The binder covered a mostly helical surface of an EAL domain-containing protein from Vibrio vulnificus, along with a neighbouring strand near the N-terminus and some adjoining loops.

Target sequence: MKFYIDNYEVSFVFQPIIKNGLKISSEALIRINGVDDIEKFVRSRDCKELDSFVINSLYLLIDKYSEEYVSINVSSCSLECCDFINECIELFHDRKIILEMTEYCKISNVEVLNNNIKNLNNNGIHVFLDDFGKEFNVSSLIYQVNFNGVKIDKEFIDKIDVDFNRYKYLVCLNVNYLNLAIKI

Starting binder, a 122-residue nanobody: QVQLQESGGGLVQAGGSLRLSCAASGNVSRFDIMGWYRQAPGKEREFVASIFNTVVTTYADSVKGRFTISRDNAKNTVYLQMNSLKPEDTAVYYCAVKPVRRRGDSDSYIYWGQGTQVTVSS

This is the structural model for those sequences.
């Protein structure tokens, strides 16, 4: 199925996540025909408008009867928007969904974000922090926001045995967050 | 039960514009797909455009870039803005509502309006 935003043809690919030989979830990844730099495309657009387009498109595309988790990338500014949260719940309350928060927008109200995550959780929707530690950018949000999980950047973890400062930083993080990053 | 009322058809010269409207009543929500189909004399009914909620649109290749579909969820009304009209756009245009399947639904079918004539003269 093909989708359009403005004059751009949009499609989705699903990247399976395998743990211990079993497929446990799929991450939905946006593709734009004729655009190689997806991150630049995403950053050039209104994030709330794009995220609403993505969740509505994925609602139509994904198998409604599957018990498999699907992960959807969403911006922090959309997660602060109660209308967006209500839309997610209406679309996915009976489907296993993980929202992976990206930090392309500034967070203006952590308390609102936490309340919105609680509302999503009450409706079976989980929220993960994406790309924690990517390119040595680490966020204090892991202490402030009640994420259901944290995806630690692979490059950050791969270099832990050669960079003692990364090890010290992870030790300073609460052990509970490190355990959350292993859960999925 | 869904009832559909189209309006806005008529006669227009090639290169002109028309705007079709369709008001839906009954058991219709913003999570049902609304759209437009058309049927020229002696031809099968063909897809023109559809919209899910207010944000996800699909167009037939023959109308892409010329037609724009939009939707007002509060009024359960779908619109088709038709620009740069060509004589081959001449047809009866039908409003359609397609319920999106949910767990337990075995059938999916389209509710049709009665149609509105669009005629594009050269």

Residues were numbered sequentially along each chain, not by an antibody scheme. Nothing was measured: all structures and effects on binding were computed.

At the start, the binder's CDR1 paired Arg30 with target Glu90 and laid Phe31 against target Glu90 and Leu91. In CDR2, Phe52 rested on target Asn56, Tyr59, Leu60 and Leu91, Asn53 hydrogen-bonded to target Asn56 and Glu87, and Val55 and Val56 also touched target Asn56. Binder Ile33 and Val100 met target Leu60. Replacements were made in the working design, the best binder so far.

## Mutant 1

The predicted affinity conferred by isoleucine in place of Val55 and alanine in place of Thr57, both in CDR2, exceeded that of the starting design. Val55 had reached only target Asn56, whereas the longer isoleucine also covered Ser52 and Phe53. Thr57 had grazed target Tyr4, and Ala57 formed a backbone-to-backbone hydrogen bond with it. Binder Val56 picked up target Phe53, and binder Tyr59 settled against Tyr4. Either replacement could have helped, and both were carried forward.

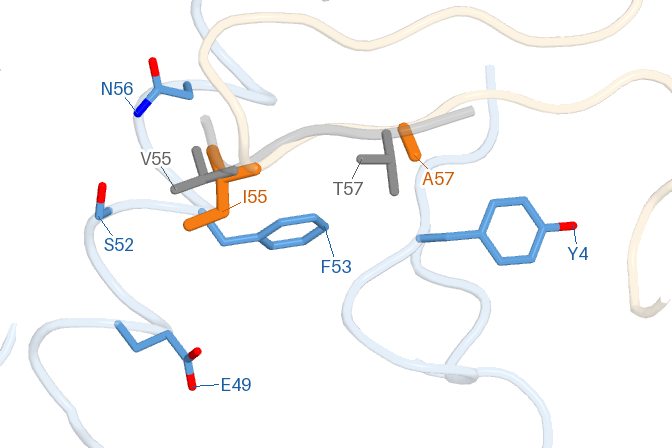
Ile55 and Ala57 near target Tyr4, Ser52, Phe53 and Asn56, with old side chains gray, new ones orange and target residues blue. Each close-up shows one of several predicted models, with close polar atoms joined by dashes; a bond that most other predictions lack is treated as absent in the text.

## Mutant 2

Methionine in place of Ile55, with leucine in place of Ala57, lowered the computed affinity. Both positions kept their target partners, and binder Ile33 gained contact with target Leu60, so the contacts did not explain the decline. The working design was unchanged.

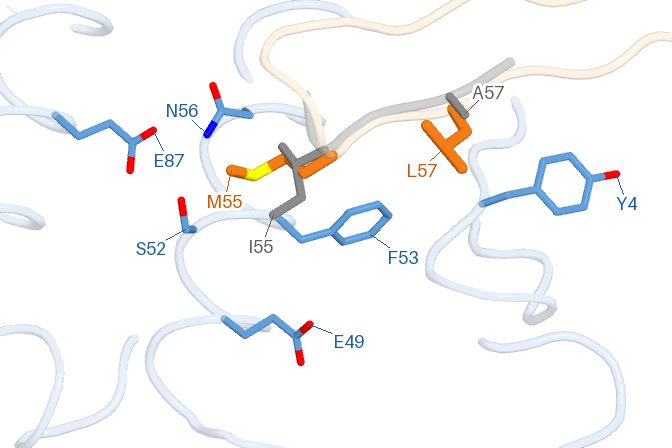
Met55 and Leu57 near target Tyr4, Ser52, Phe53 and Asn56.

## Mutant 3

With isoleucine in place of Thr58 (CDR2) and serine in place of Arg102 (CDR3), the binder was predicted to engage the target more strongly than the working design did. Thr58 had only brushed target Lys2 and Phe3, but isoleucine lay against Phe3, a suitably nonpolar partner. Arg102 had hydrogen-bonded to the backbone of target Tyr59 while holding its positive charge near target Lys64. Serine made no lasting contact, and binder Arg101 gained a bond to the target Glu90 backbone. Better packing, relief of repulsion or both may have contributed. Both replacements were kept.

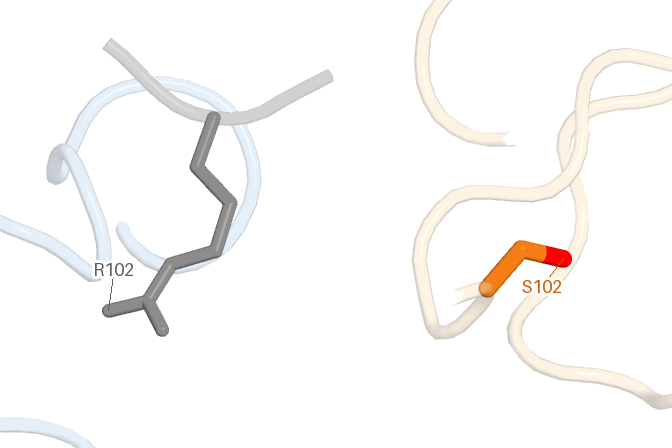
Serine in place of Arg102, with the old binder overlaid on the new pose and no target residue near enough to draw.

## Mutant 4

The modelled affinity with serine in place of Val56 and glutamine in place of Arg103 trailed that of the working design by far. No reliable binding pose emerged. Val56 had nestled among target Phe3, Phe53, Asn56 and Ser57, while Arg103 in CDR3 had no stable partner. Putting a small polar group beside the aromatic rings was therefore the likelier cause.

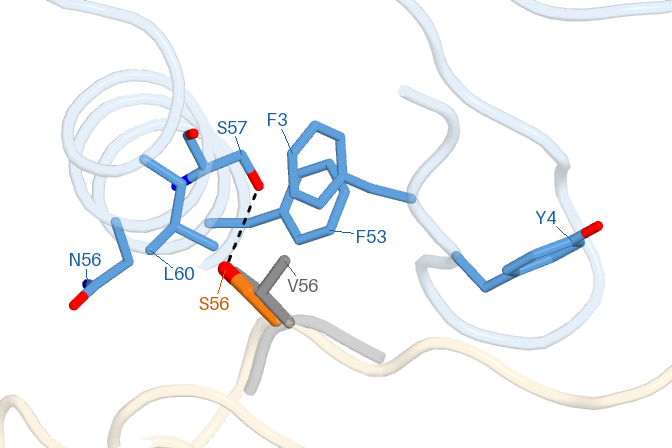
Serine in place of Val56, near target Phe3, Phe53, Asn56 and Ser57.

## Mutant 5

Valine in place of Ile55, with glycine in place of Arg103, brought predicted affinity down. Valine kept target Asn56 but fell short of Ser52 and Phe53. Position 103 had no stable contact either way, which pointed to the lost packing, although glycine might also have loosened CDR3.

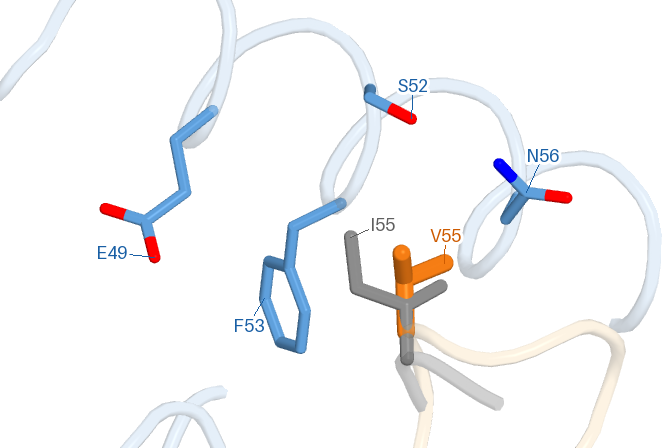
Valine in place of Ile55, near target Ser52, Phe53 and Asn56.

## Mutant 6

The mutant with serine in place of Arg30 and glycine in place of Ser102 was predicted to bind less strongly than the working design. The short, neutral Ser30 gave up the salt bridge to target Glu90 and found no substitute. Gly102 merely skimmed target Lys64 and Asp94. The missing charge pair was the more evident explanation.

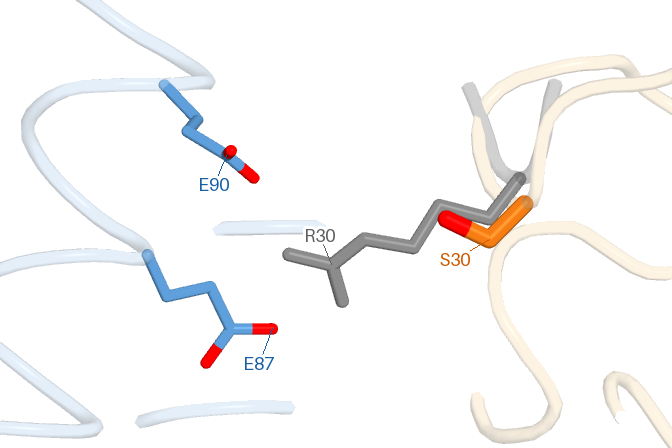
Serine in place of Arg30, with target Glu87 and Glu90.

## Mutant 7

Predicted affinity with histidine in place of Arg30 and valine in place of Ile58 fell far below that of the working design. Histidine, usually uncharged, offered target Glu90 a hydrogen bond instead of a salt bridge. Val58 lost target Phe3 and scarcely reached Lys2. A new hydrogen bond from binder framework Lys64 to target Tyr4 apparently did not make up for these losses.

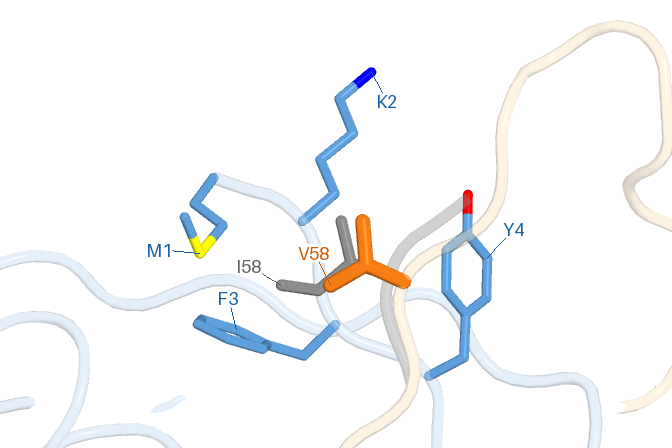
Valine in place of Ile58, near target Lys2, Phe3 and Tyr4.

## Mutant 8

Valine in place of Ile55, with aspartate in place of Ile58, reduced the computed affinity. Val55 again touched only target Asn56. Asp58 left target Phe3 for Met1 and Lys2, bonding to the Lys2 backbone. Binder Ala57 and Tyr59 both lost target Tyr4, and binder Lys64 lost its salt bridge to target Glu9, suggesting that the binder had slipped along the target's strand.

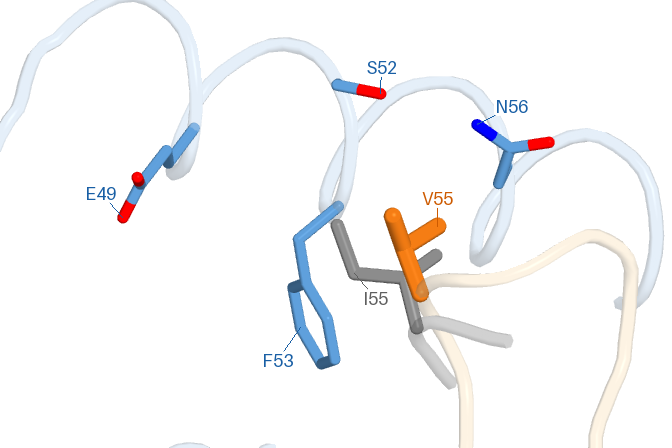
Valine in place of Ile55, beside target Ser52, Phe53 and Asn56.

## Mutant 9

With leucine in place of Phe52 and arginine in place of Ile58, the binder was expected to engage the target far less strongly than the working design did. It had no dependable pose. Leucine removed the broad ring that had spanned target Asn56, Tyr59, Leu60 and Leu91, and arginine put a charge where isoleucine had met target Phe3. Either could have been responsible.

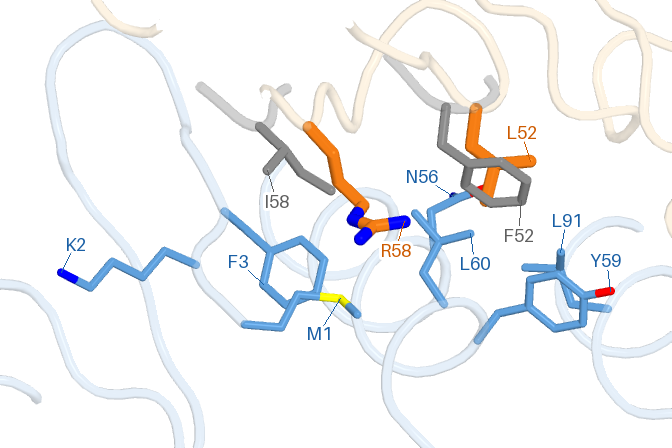
Leu52 and Arg58 with target Phe3, Asn56, Tyr59, Leu60 and Leu91.

## Mutant 10

The predicted affinity conferred by arginine in place of Lys98 and proline in place of Ser106 exceeded that of the working design. Neither CDR3 position held the target before or after. However, binder Ser102 gained a hydrogen bond to the target Lys64 backbone and binder Asp105 gained one to target Tyr65, while Arg101 let go of target Glu90. The effect seemed indirect, perhaps a reshaping or stiffening of the loop. Both replacements joined the working design.

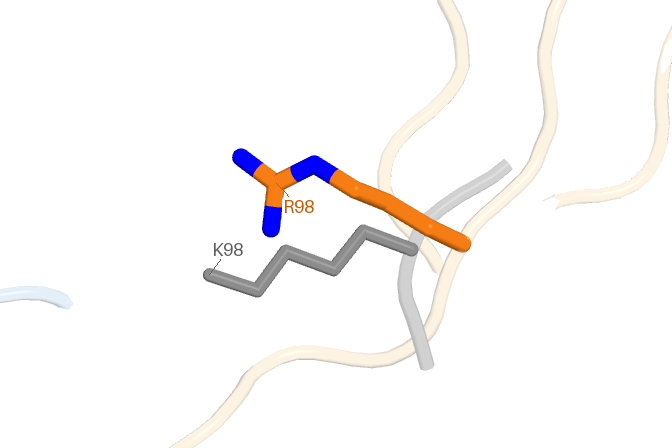
Arginine in place of Lys98, with no target residue near enough to draw.

## Mutant 11

Tyrosine in place of Phe52, with glutamate in place of Asp105, cut the modelled affinity sharply. Tyr52 kept target Asn56, Tyr59 and Leu60 but lost Leu91, possibly because its hydroxyl suited that nonpolar patch poorly. Asp105 had formed a salt bridge with target Lys64 and a hydrogen bond with Tyr65. Glutamate, equally charged but longer, only grazed Tyr65, and binder Ser102 also lost its hydrogen bond.

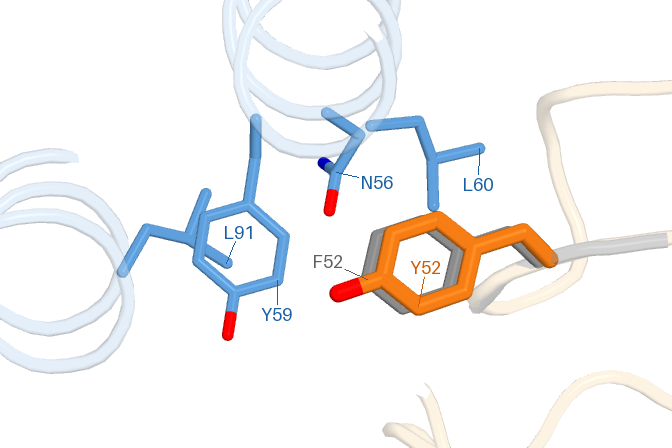
Tyrosine in place of Phe52, with target Asn56, Tyr59, Leu60 and Leu91.

## Mutant 12

The mutant with valine in place of Phe52 and asparagine in place of Asp105 was predicted to bind far less strongly than the working design. No convincing pose was found. Valine was probably too small to span target Tyr59, Leu60 and Leu91, and asparagine lacked the charge that had paired with target Lys64. Their effects could not be separated.

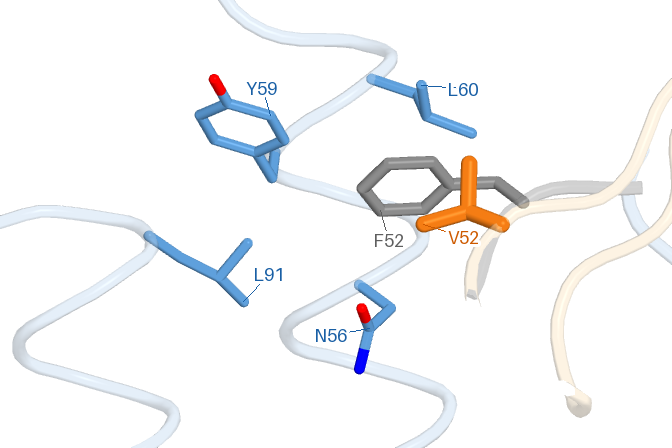
Valine in place of Phe52, with target Asn56, Tyr59, Leu60 and Leu91.

## Mutant 13

Computed affinity with lysine in place of Asn53 and alanine in place of Ile55 lagged far behind that of the working design. The pose was unresolved. Asn53 had hydrogen-bonded to target Asn56 and Glu87, an arrangement that a long lysine might not reproduce despite its complementary charge. Alanine removed most of the side chain that had covered target Ser52 and Phe53.

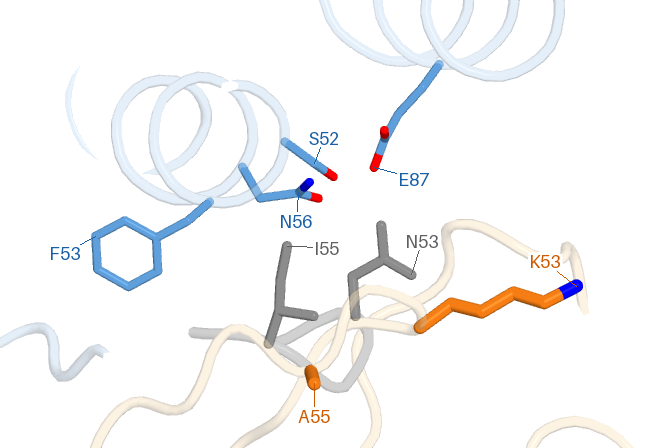
Lys53 and Ala55 with target Ser52, Phe53, Asn56 and Glu87.

## Mutant 14

Arginine in place of binder Tyr59, with threonine in place of Asp105, lowered predicted affinity. Arg59 in CDR2 stayed against target Tyr4 and added a bond to the Asp6 backbone, while binder Phe31 gained target Tyr59. Thr105, however, held neither target Lys64 nor Tyr65, and binder Ser102 lost its hydrogen bond. The CDR3 losses plausibly outweighed the gains.

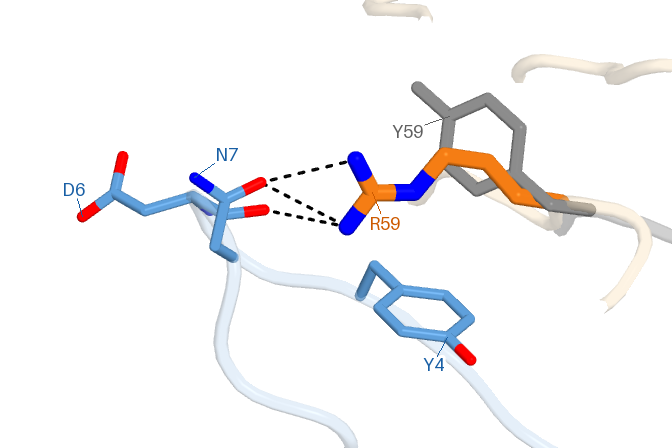
Arginine in place of binder Tyr59, near target Tyr4 and Asp6.

## Mutant 15

With threonine in place of Val56 and alanine in place of Ser102, the binder was predicted to engage the target far less strongly than the working design did. Threonine, valine-shaped but polar, kept target Phe3 and hydrogen-bonded to Ser57, yet lost Phe53 and Asn56. Ala102, lacking a hydroxyl, lost the bond to the target Lys64 backbone and contact with Tyr65. Binder Asn53 also released target Glu87, so the disruption appeared to spread.

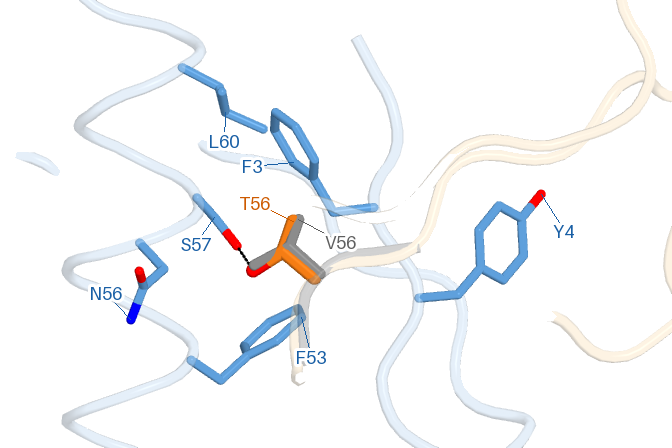
Threonine in place of Val56, near target Phe3, Phe53, Asn56 and Ser57.

## Mutant 16

The modelled affinity with tyrosine in place of Arg30 and isoleucine in place of Phe31 was far below that of the working design. Arg30 had bridged to target Glu87 and Glu90, and Phe31 had leaned on Glu90 and Leu91. Neither new residue kept a stable contact. Binder Val100 lost target Leu60, and Ser102 and Asp105 lost their hydrogen bonds, suggesting that CDR1 had helped position CDR3.

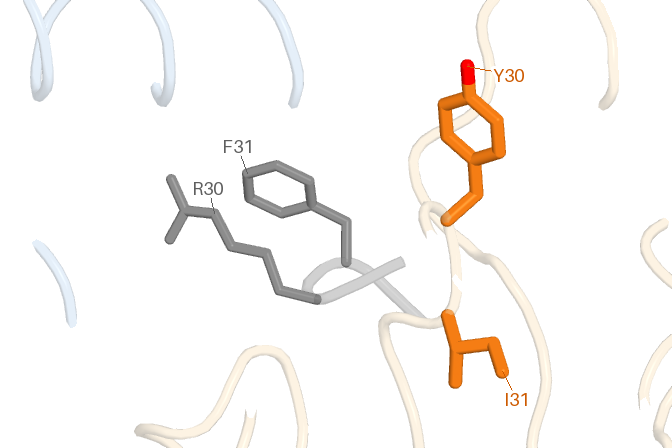
Tyr30 and Ile31, with the old binder overlaid on the new pose and no target residue near enough to draw.

## Mutant 17

Asparagine in place of Phe52, with phenylalanine in place of Val56, sent predicted affinity steeply down. No trustworthy pose remained. Asparagine put a small polar group at a largely nonpolar patch, while phenylalanine may have crowded the space by target Phe3 and Phe53 that valine had filled.

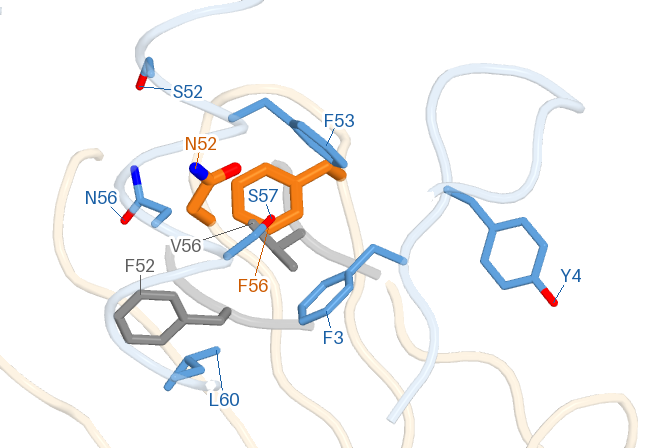
Asn52 and Phe56 with target Phe3, Phe53, Asn56, Tyr59, Leu60 and Leu91.

## What the predictions favored

Mutant 10 was the best design overall, carrying Ile55, Ala57, Ile58, Arg98, Ser102 and Pro106. Its modelled interface was confident, and its predicted binding was far better than at the start.

Final sequence: QVQLQESGGGLVQAGGSLRLSCAASGNVSRFDIMGWYRQAPGKEREFVASIFNTIVAIYADSVKGRFTISRDNAKNTVYLQMNSLKPEDTAVYYCAVRPVRSRGDPDSYIYWGQGTQVTVSS

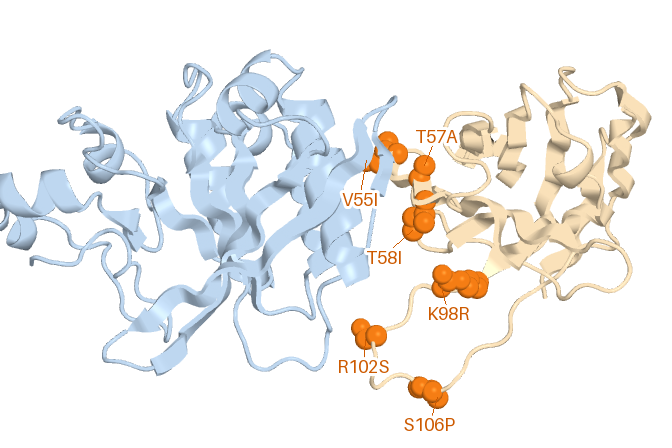
The final complex, with the target pale blue, the binder pale orange and side chains that differ from the start as orange spheres.

Because replacements came in pairs, preferences at single positions remained inferences. The predictions favored a largely nonpolar CDR2: phenylalanine at binder position 52 over target Tyr59, Leu60 and Leu91, isoleucine at 55 reaching target Phe53, valine at 56 beside target Phe3 and Phe53, and isoleucine at 58 on Phe3. Binder Ala57 and Tyr59 held target Tyr4, and binder Phe31 covered target Leu91.

Around that core, they favored matched polar partners: binder Arg30 for target Glu87 and Glu90, Asn53 for target Asn56 and Glu87, and Ser102 and Asp105 for target Lys64 and Tyr65, with Arg98 and Pro106 possibly supporting the loop. They disfavored designs that replaced Phe52, shortened Ile55 or Ile58, made position 56 polar or bulky, or removed the charge at 30 or 105. Even conservative changes, such as tyrosine at 52 together with glutamate at 105, were predicted to be costly.